Design review of a nanobody against bacterial acylphosphatase

Target sequence: MADREAHVIVSGRVQGVWFRASTKEAADRVGARGWVRNLPDGRVEALIQGSEEQVRAVIDFMKVGPPGARVEDIQVVWKEPDQVYDSFSITYA

Starting nanobody: QVQLQESGGGLVQAGDSLRLSCTTSGSISSILATGWFRQAPGEEREFGASIFKIGLTFYADSVKGRFTISRDNAKNTVYLQMNSLKAEDTAVYYCAASTGISTYTVEQTDYWGQGTQVTVSS

This is the structural model for those sequences.
Amino acid sequence: MADREAHVIVSGRVQGVWFRASTKEAADRVGARGWVRNLPDGRVEALIQGSEEQVRAVIDFMKVGPPGARVEDIQVVWKEPDQVYDSFSITYA
Amino acid sequence: QVQLQESGGGLVQAGDSLRLSCTTSGSISSILATGWFRQAPGEEREFGASIFKIGLTFYADSVKGRFTISRDNAKNTVYLQMNSLKAEDTAVYYCAASTGISTYTVEQTDYWGQGTQVTVSS
């Protein structure tokens, strides 16, 4: 019933390794919504909406990342959605 | 806390197929991705293929199109179907698992199997 939302930041070798594209594929596979983007400081940021199960599934993927990635840290903040997304997209600032 | 056991290696001829198995036990609920690395004689251990809990798969360019990774959750087993084998596929194949913040490098992989030898003769 109620959607959940997580704000996620990953650090490490996470840009230039298809991280955003892989995250979108993971999100689309489980039906999660939101966005993912590169940050200027080299980190990757995502906002993930869906059921708790859907959101956790995308977070679990981001803890590992695609081949070539080296995830060194992940920060997750759960919050109440105040905007509804209908798809998962790659964005830029 | 996680044990990985490979099986299915052996000696085959170029062009043959072979299926490797990796059975996991222990704290398996913590596994986020399982995969295969390989190490040819005199080479560094290199990534081959991986499969995530959600079914997403990745392959090294050198095996893409010839190898297929799959999972049987009822048996806690991940398979590597290797088709159209070549002499350069000769290596020790290691099952590998990630339970958290790690990458597909040897130094970042959380658990390893003991390895199974695959030898492809011409």

The site spanned two target helices (S22 to V30 and A57 to V64), the loop carrying P66, P67 and R70, and the strand beginning at E72. The nanobody initially met the helices mainly through CDR1 and CDR2, and the loop and strand mainly through CDR3. Numbering is sequential along each chain rather than by an antibody scheme, and residues belong to the binder unless marked as the target's. All structures and outcomes here were computed, not measured.

Mutant 1. The I54D+Y104T variant, set against the starting design, was a far weaker predicted binder. I54 in CDR2 had rested on target A26, R29, V30 and A57, and Y104 in CDR3 on target V64, P66 and P67. No reliable pose emerged. Putting small polar groups on these largely nonpolar surfaces probably hurt, though neither edit was tested alone.

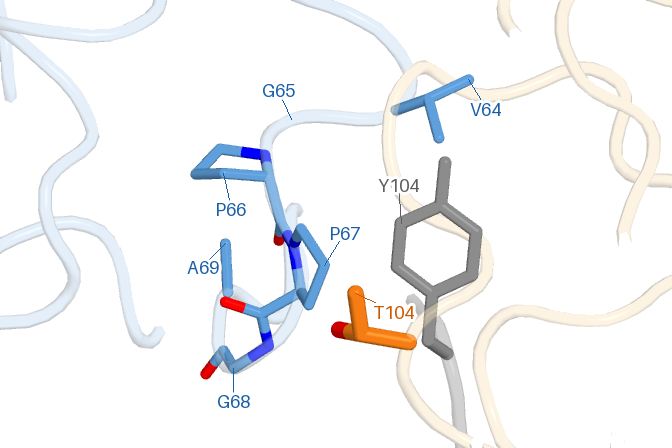
Y104T overlaid on the earlier pose near target V64 to A69, with the old side chain gray, the new one orange and target residues blue. Here and below, any dashes link polar atoms that lie close in one sampled model; the text counts only contacts that most of the models share.

Mutant 2. The predicted outcome of I101G for engagement of the target was an improvement, and it became the running best. I101 in CDR3 had lain against target V71, E72 and I74, whereas glycine only grazed target V64. Lost packing does not explain a gain, but a more flexible loop may have settled more easily.

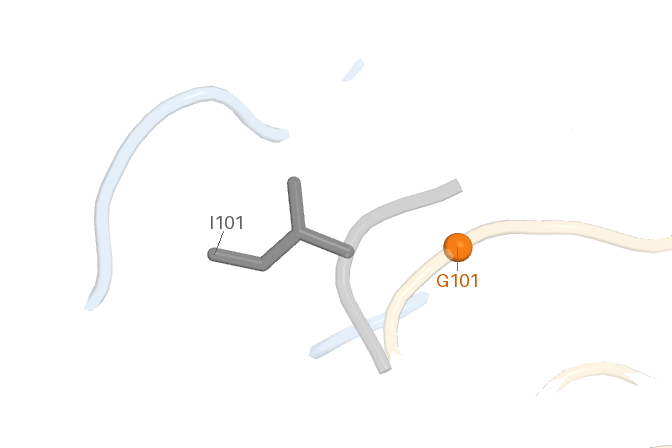
I101G with the old binder overlaid on the new pose, and no target residue near enough to draw.

Mutant 3. What F52I+S102L did, basically, was reduce predicted binding sharply. F52 in CDR2 had covered target F61 and V64, while S102 in CDR3 only brushed target V64. The mutant could not be placed reliably. Losing the aromatic ring was a plausible cause, although the bulkier leucine may also have interfered.

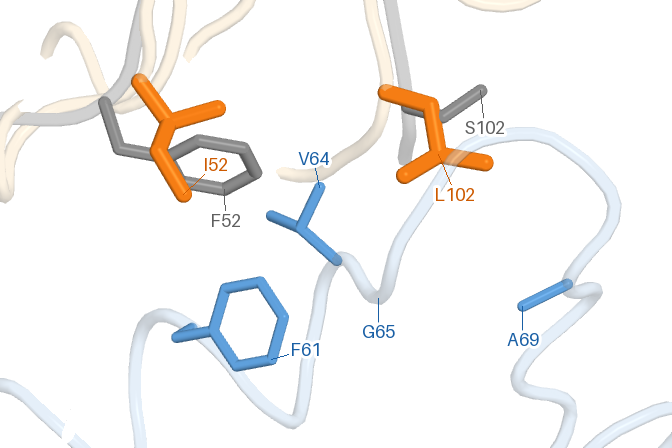
F52I+S102L near target F61, V64, G65 and A69.

Mutant 4. According to the prediction, L56R+F58L bound the target far worse than the running best. In CDR2, L56 had touched target E25 and F61, and F58 target F61, P66 and P67. Arginine might in principle pair with target E25, but no dependable pose formed. Together the edits probably stripped too much nonpolar cover from target F61.

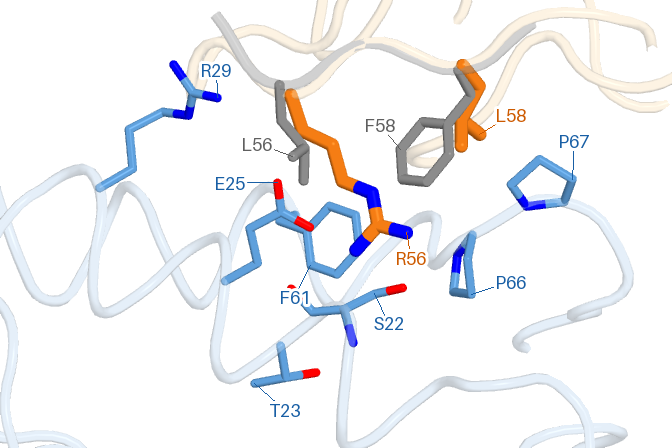
L56R+F58L overlaid on the earlier pose near target E25, F61, P66 and P67.

Mutant 5. The F58M variant, set against the running best, was a far weaker predicted binder. Methionine still reached target F61, P66 and P67, but L32 in CDR1 lost its packing against target K63 and V64. This single edit suggested that a flat, rigid ring seats the binder in a way that a flexible hydrophobic chain cannot.

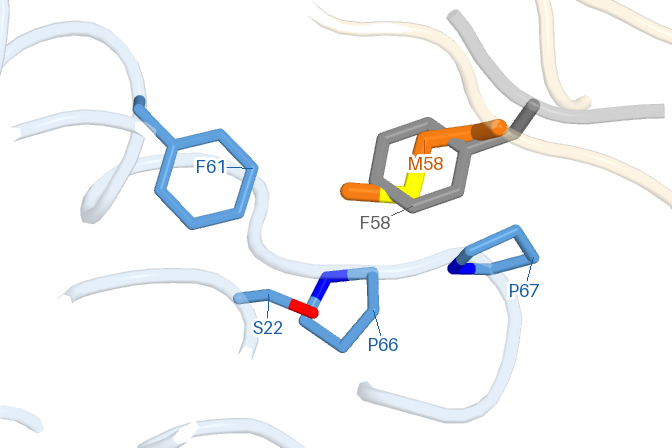
F58M beside target S22, F61, P66 and P67.

Mutant 6. The predicted outcome of G55E+Y104I was essentially no change, and the pair was not kept. Position 55 in CDR2 only skimmed target R29 before and after. Y104 had hydrogen-bonded to the backbone of target G65 and lain along target G65 to P67, while isoleucine met target V64 instead. New contacts from framework F47 to target P67 and from F58 to target S22 may have compensated.

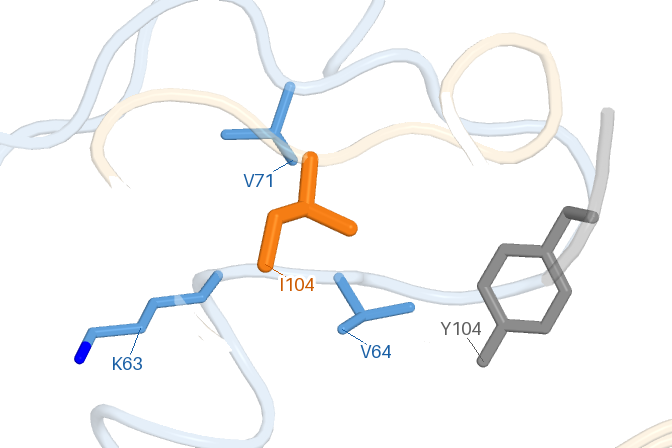
Y104I near target K63, V64 and V71, with the old binder overlaid on the new pose.

Mutant 7. What S98F+E107K did in the model was boost binding, and both CDR3 edits were carried forward. S98 had made no consistent contact, whereas phenylalanine settled on target V64. Position 107 went from grazing target R70 to no stable contact. The pose shifted: F47, F58 and V106 gained target P67, S22 and I74 respectively, while Y104 lost target G65 and P66, hydrogen bond included. Extra cover for target V64 was a plausible benefit, but could not be separated from the charge reversal.

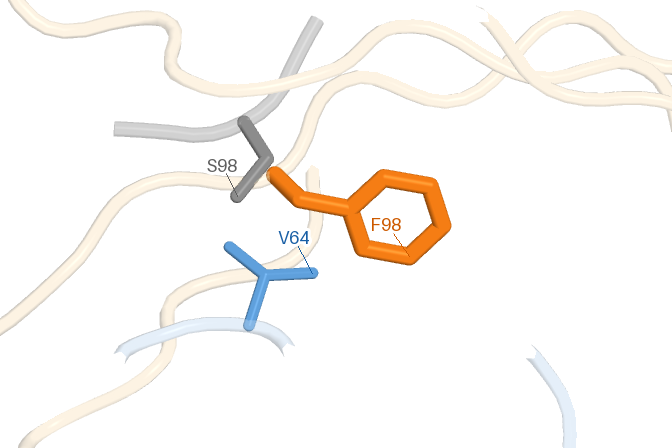
S98F beside target V64.

Mutant 8. According to the prediction, L32F+V106F bound far worse than the running best. L32 had touched target D60, K63 and V64, and phenylalanine kept only the first two. V106 had lain on target V71, D73 and I74, and its replacement held none of them. One or both rings were probably too bulky.

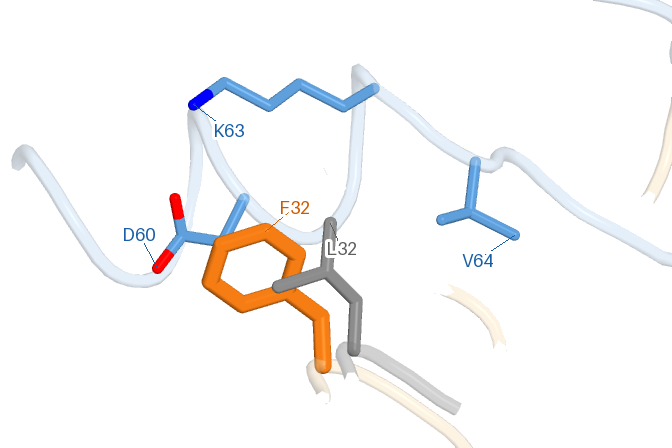
L32F beside target D60, K63 and V64.

Mutant 9. The K107E+Q108E variant, set against the running best, was a weaker predicted binder. Position 107 made no lasting contact in either form. Position 108 lost its light touch on target K63, V64 and V71, and V106 left target I74. Added negative charge may have been unwelcome near target E72 and D73, but the contacts did not establish this.

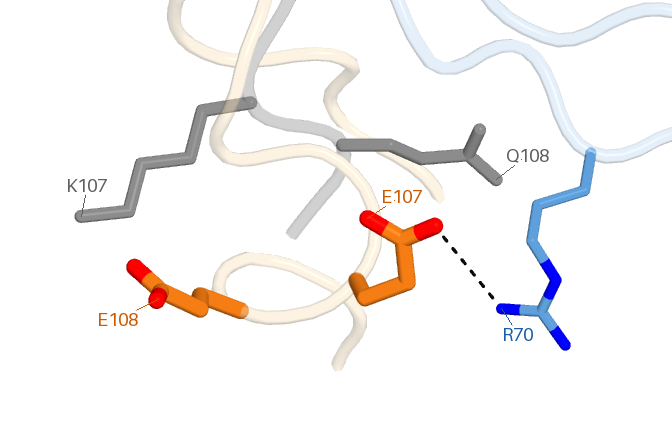
K107E+Q108E near target R70, with the old binder overlaid on the new pose.

Mutant 10. The predicted outcome of L56F+F98L+T105G was a large loss. F56 kept target A26 and F61 but lost target E25, and nearby I54 came off target R29. L98 still met target V64, and position 105 traded glancing contact with target D73 and I74 for a backbone hydrogen bond to target D73. The larger ring may have unsettled CDR2, though the three edits were not separated.

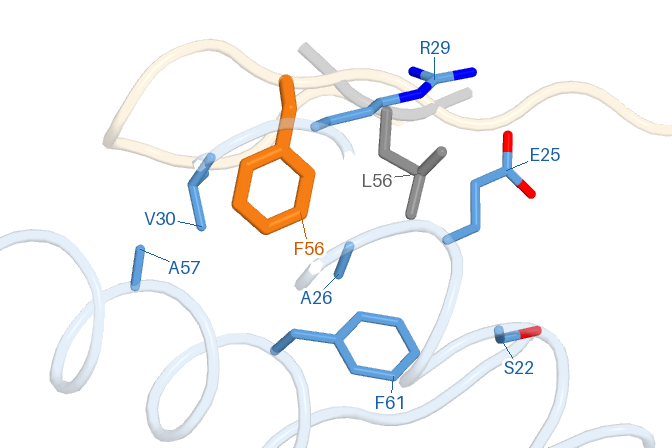
L56F among target E25, A26, R29 and F61.

Mutant 11. What I54S+L56I+F98Y did was cut predicted binding severely. I54 had covered target A26, R29 and V30, L56 target E25, A26 and F61, and F98 target V64. No trustworthy pose remained. As in mutant 1, a polar residue at 54 may have been costly, but the altered branching at 56 or the hydroxyl at 98 could also have contributed.

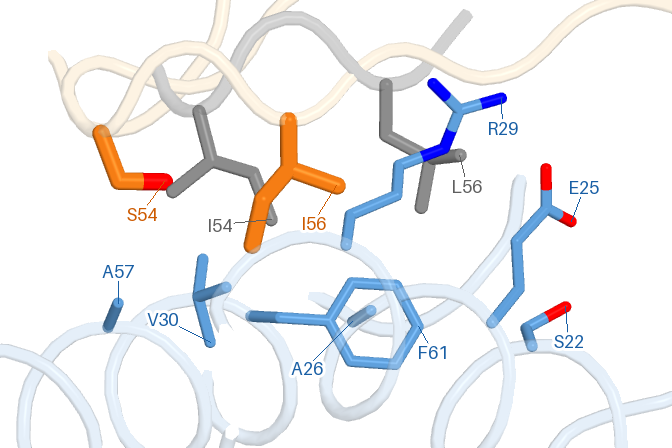
I54S+L56I near target E25, A26, R29, V30 and F61.

Mutant 12. According to the prediction, G101I+S102D bound better than the running best, which it replaced. G101 had offered a backbone hydrogen bond to target K63. Isoleucine bonded to that residue backbone to backbone and added packing on target K63, V71, E72 and I74. Position 102 had no regular contact in either form, and V106 lost target I74. Since removing isoleucine had helped in mutant 2, its value probably depended on the surrounding loop, now changed at 98, 102 and 107.

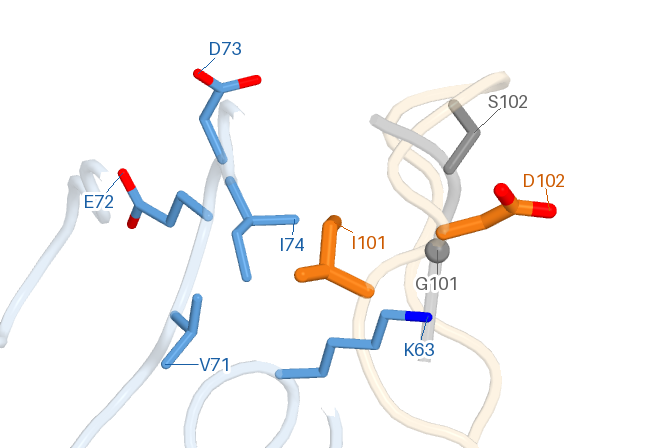
G101I+S102D near target K63 and V71 to I74.

Mutant 13. The A33S+I101T variant, set against the running best, was a weaker predicted binder. Position 33 in CDR1 remained at the fringe of target V64. Threonine kept a backbone hydrogen bond to target K63 but lost the isoleucine's packing. Salt bridges appeared from K53 to target D60 and from D102 to target R56, and V106 regained target I74, yet these apparently did not make up the difference.

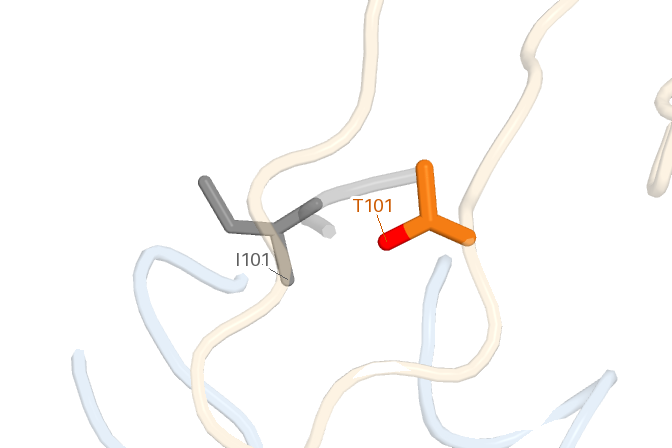
I101T with the old binder overlaid on the new pose, and no target residue within drawing range.

Mutant 14. The predicted outcome of L32Y+L56F+F58N was a large loss. L32 had sat on target D60, K63 and V64, while L56 and F58 flanked target F61. The model found no convincing pose. Given mutant 5, losing the ring at 58 was a likely contributor, and the two enlarged leucine positions may have added crowding.

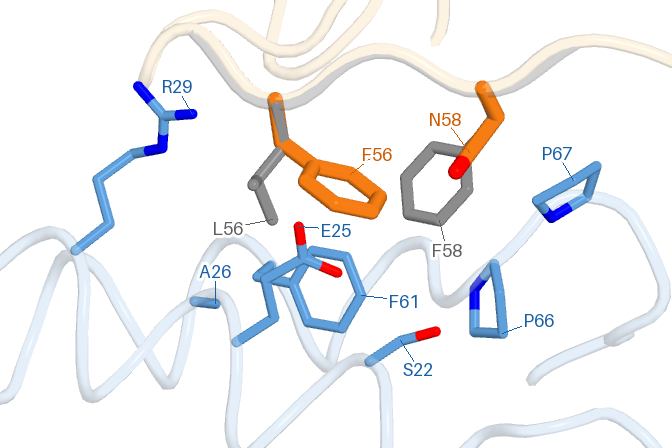
L56F+F58N overlaid on the earlier pose near target E25, F61, P66 and P67.

Mutant 15. What K53R did, basically, was leave predicted binding about as it was, so it was not retained. K53 in CDR2 had no persistent partner, whereas arginine formed a salt bridge with target D60. An exposed ion pair competes with water, which may explain the lack of benefit.

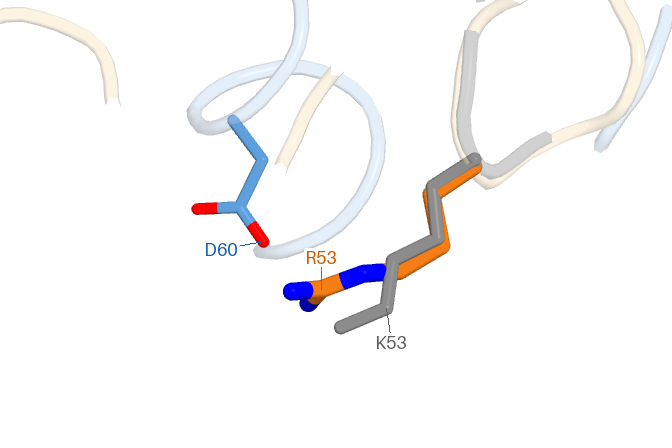
K53R beside target D60.

Mutant 16. According to the prediction, K53R+T103I+V106G bound better than the running best, and all three edits were kept. R53 only brushed target D60 this time. T103 had touched target I74, while isoleucine spread across target K63, I74 and V76. Position 106 gave up packing on target D73 for a faint contact with target E72. With K53R neutral alone, the broader packing at 103 was the likeliest benefit, though glycine may have helped the loop adjust.

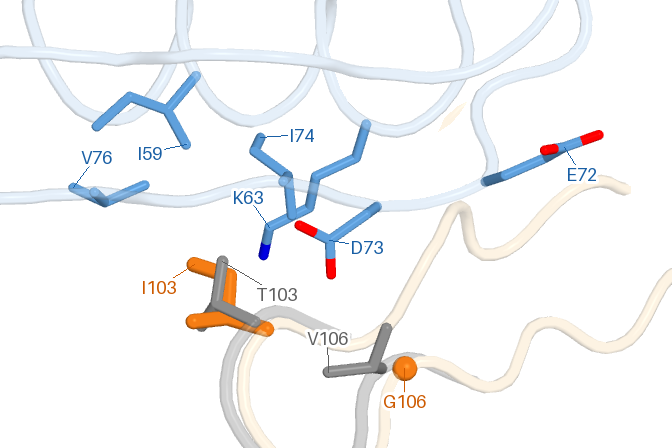
T103I+V106G near target K63, E72, D73, I74 and V76.

Mutant 16 was the best design overall, with a confidently modelled interface and far better predicted binding than the start. It carried K53R+S98F+S102D+T103I+V106G+E107K, with position 101 back to isoleucine.

Final nanobody: QVQLQESGGGLVQAGDSLRLSCTTSGSISSILATGWFRQAPGEEREFGASIFRIGLTFYADSVKGRFTISRDNAKNTVYLQMNSLKAEDTAVYYCAAFTGIDIYTGKQTDYWGQGTQVTVSS

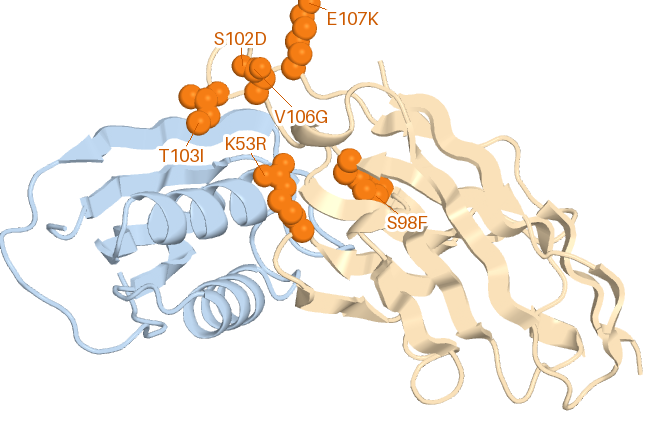
The final complex, with the target pale blue, the binder pale orange and side chains that differ from the start as orange spheres.

The predictions favored a mostly hydrophobic interface centered on target F61 and V64. They favored keeping aromatic F52 and F58 around target F61, with F58 and F47 reaching target P67, and medium-sized aliphatic L32, I54 and L56 against the helices. The evidence was most direct for F58, since the other substitutions there came in combinations and F47 was never varied. In CDR3, the favored arrangement put phenylalanine at 98 over target V64 and isoleucines at 101 and 103 between target K63 and the strand around I74, with a backbone hydrogen bond from 101 to target K63. The predictions argued against removing the rings at 52 or 58, polar residues at 54, and aromatic bulk at 32, 56 or 106. They also disfavored glutamates at both 107 and 108, and gave no reason to trade nonpolar packing for salt bridges.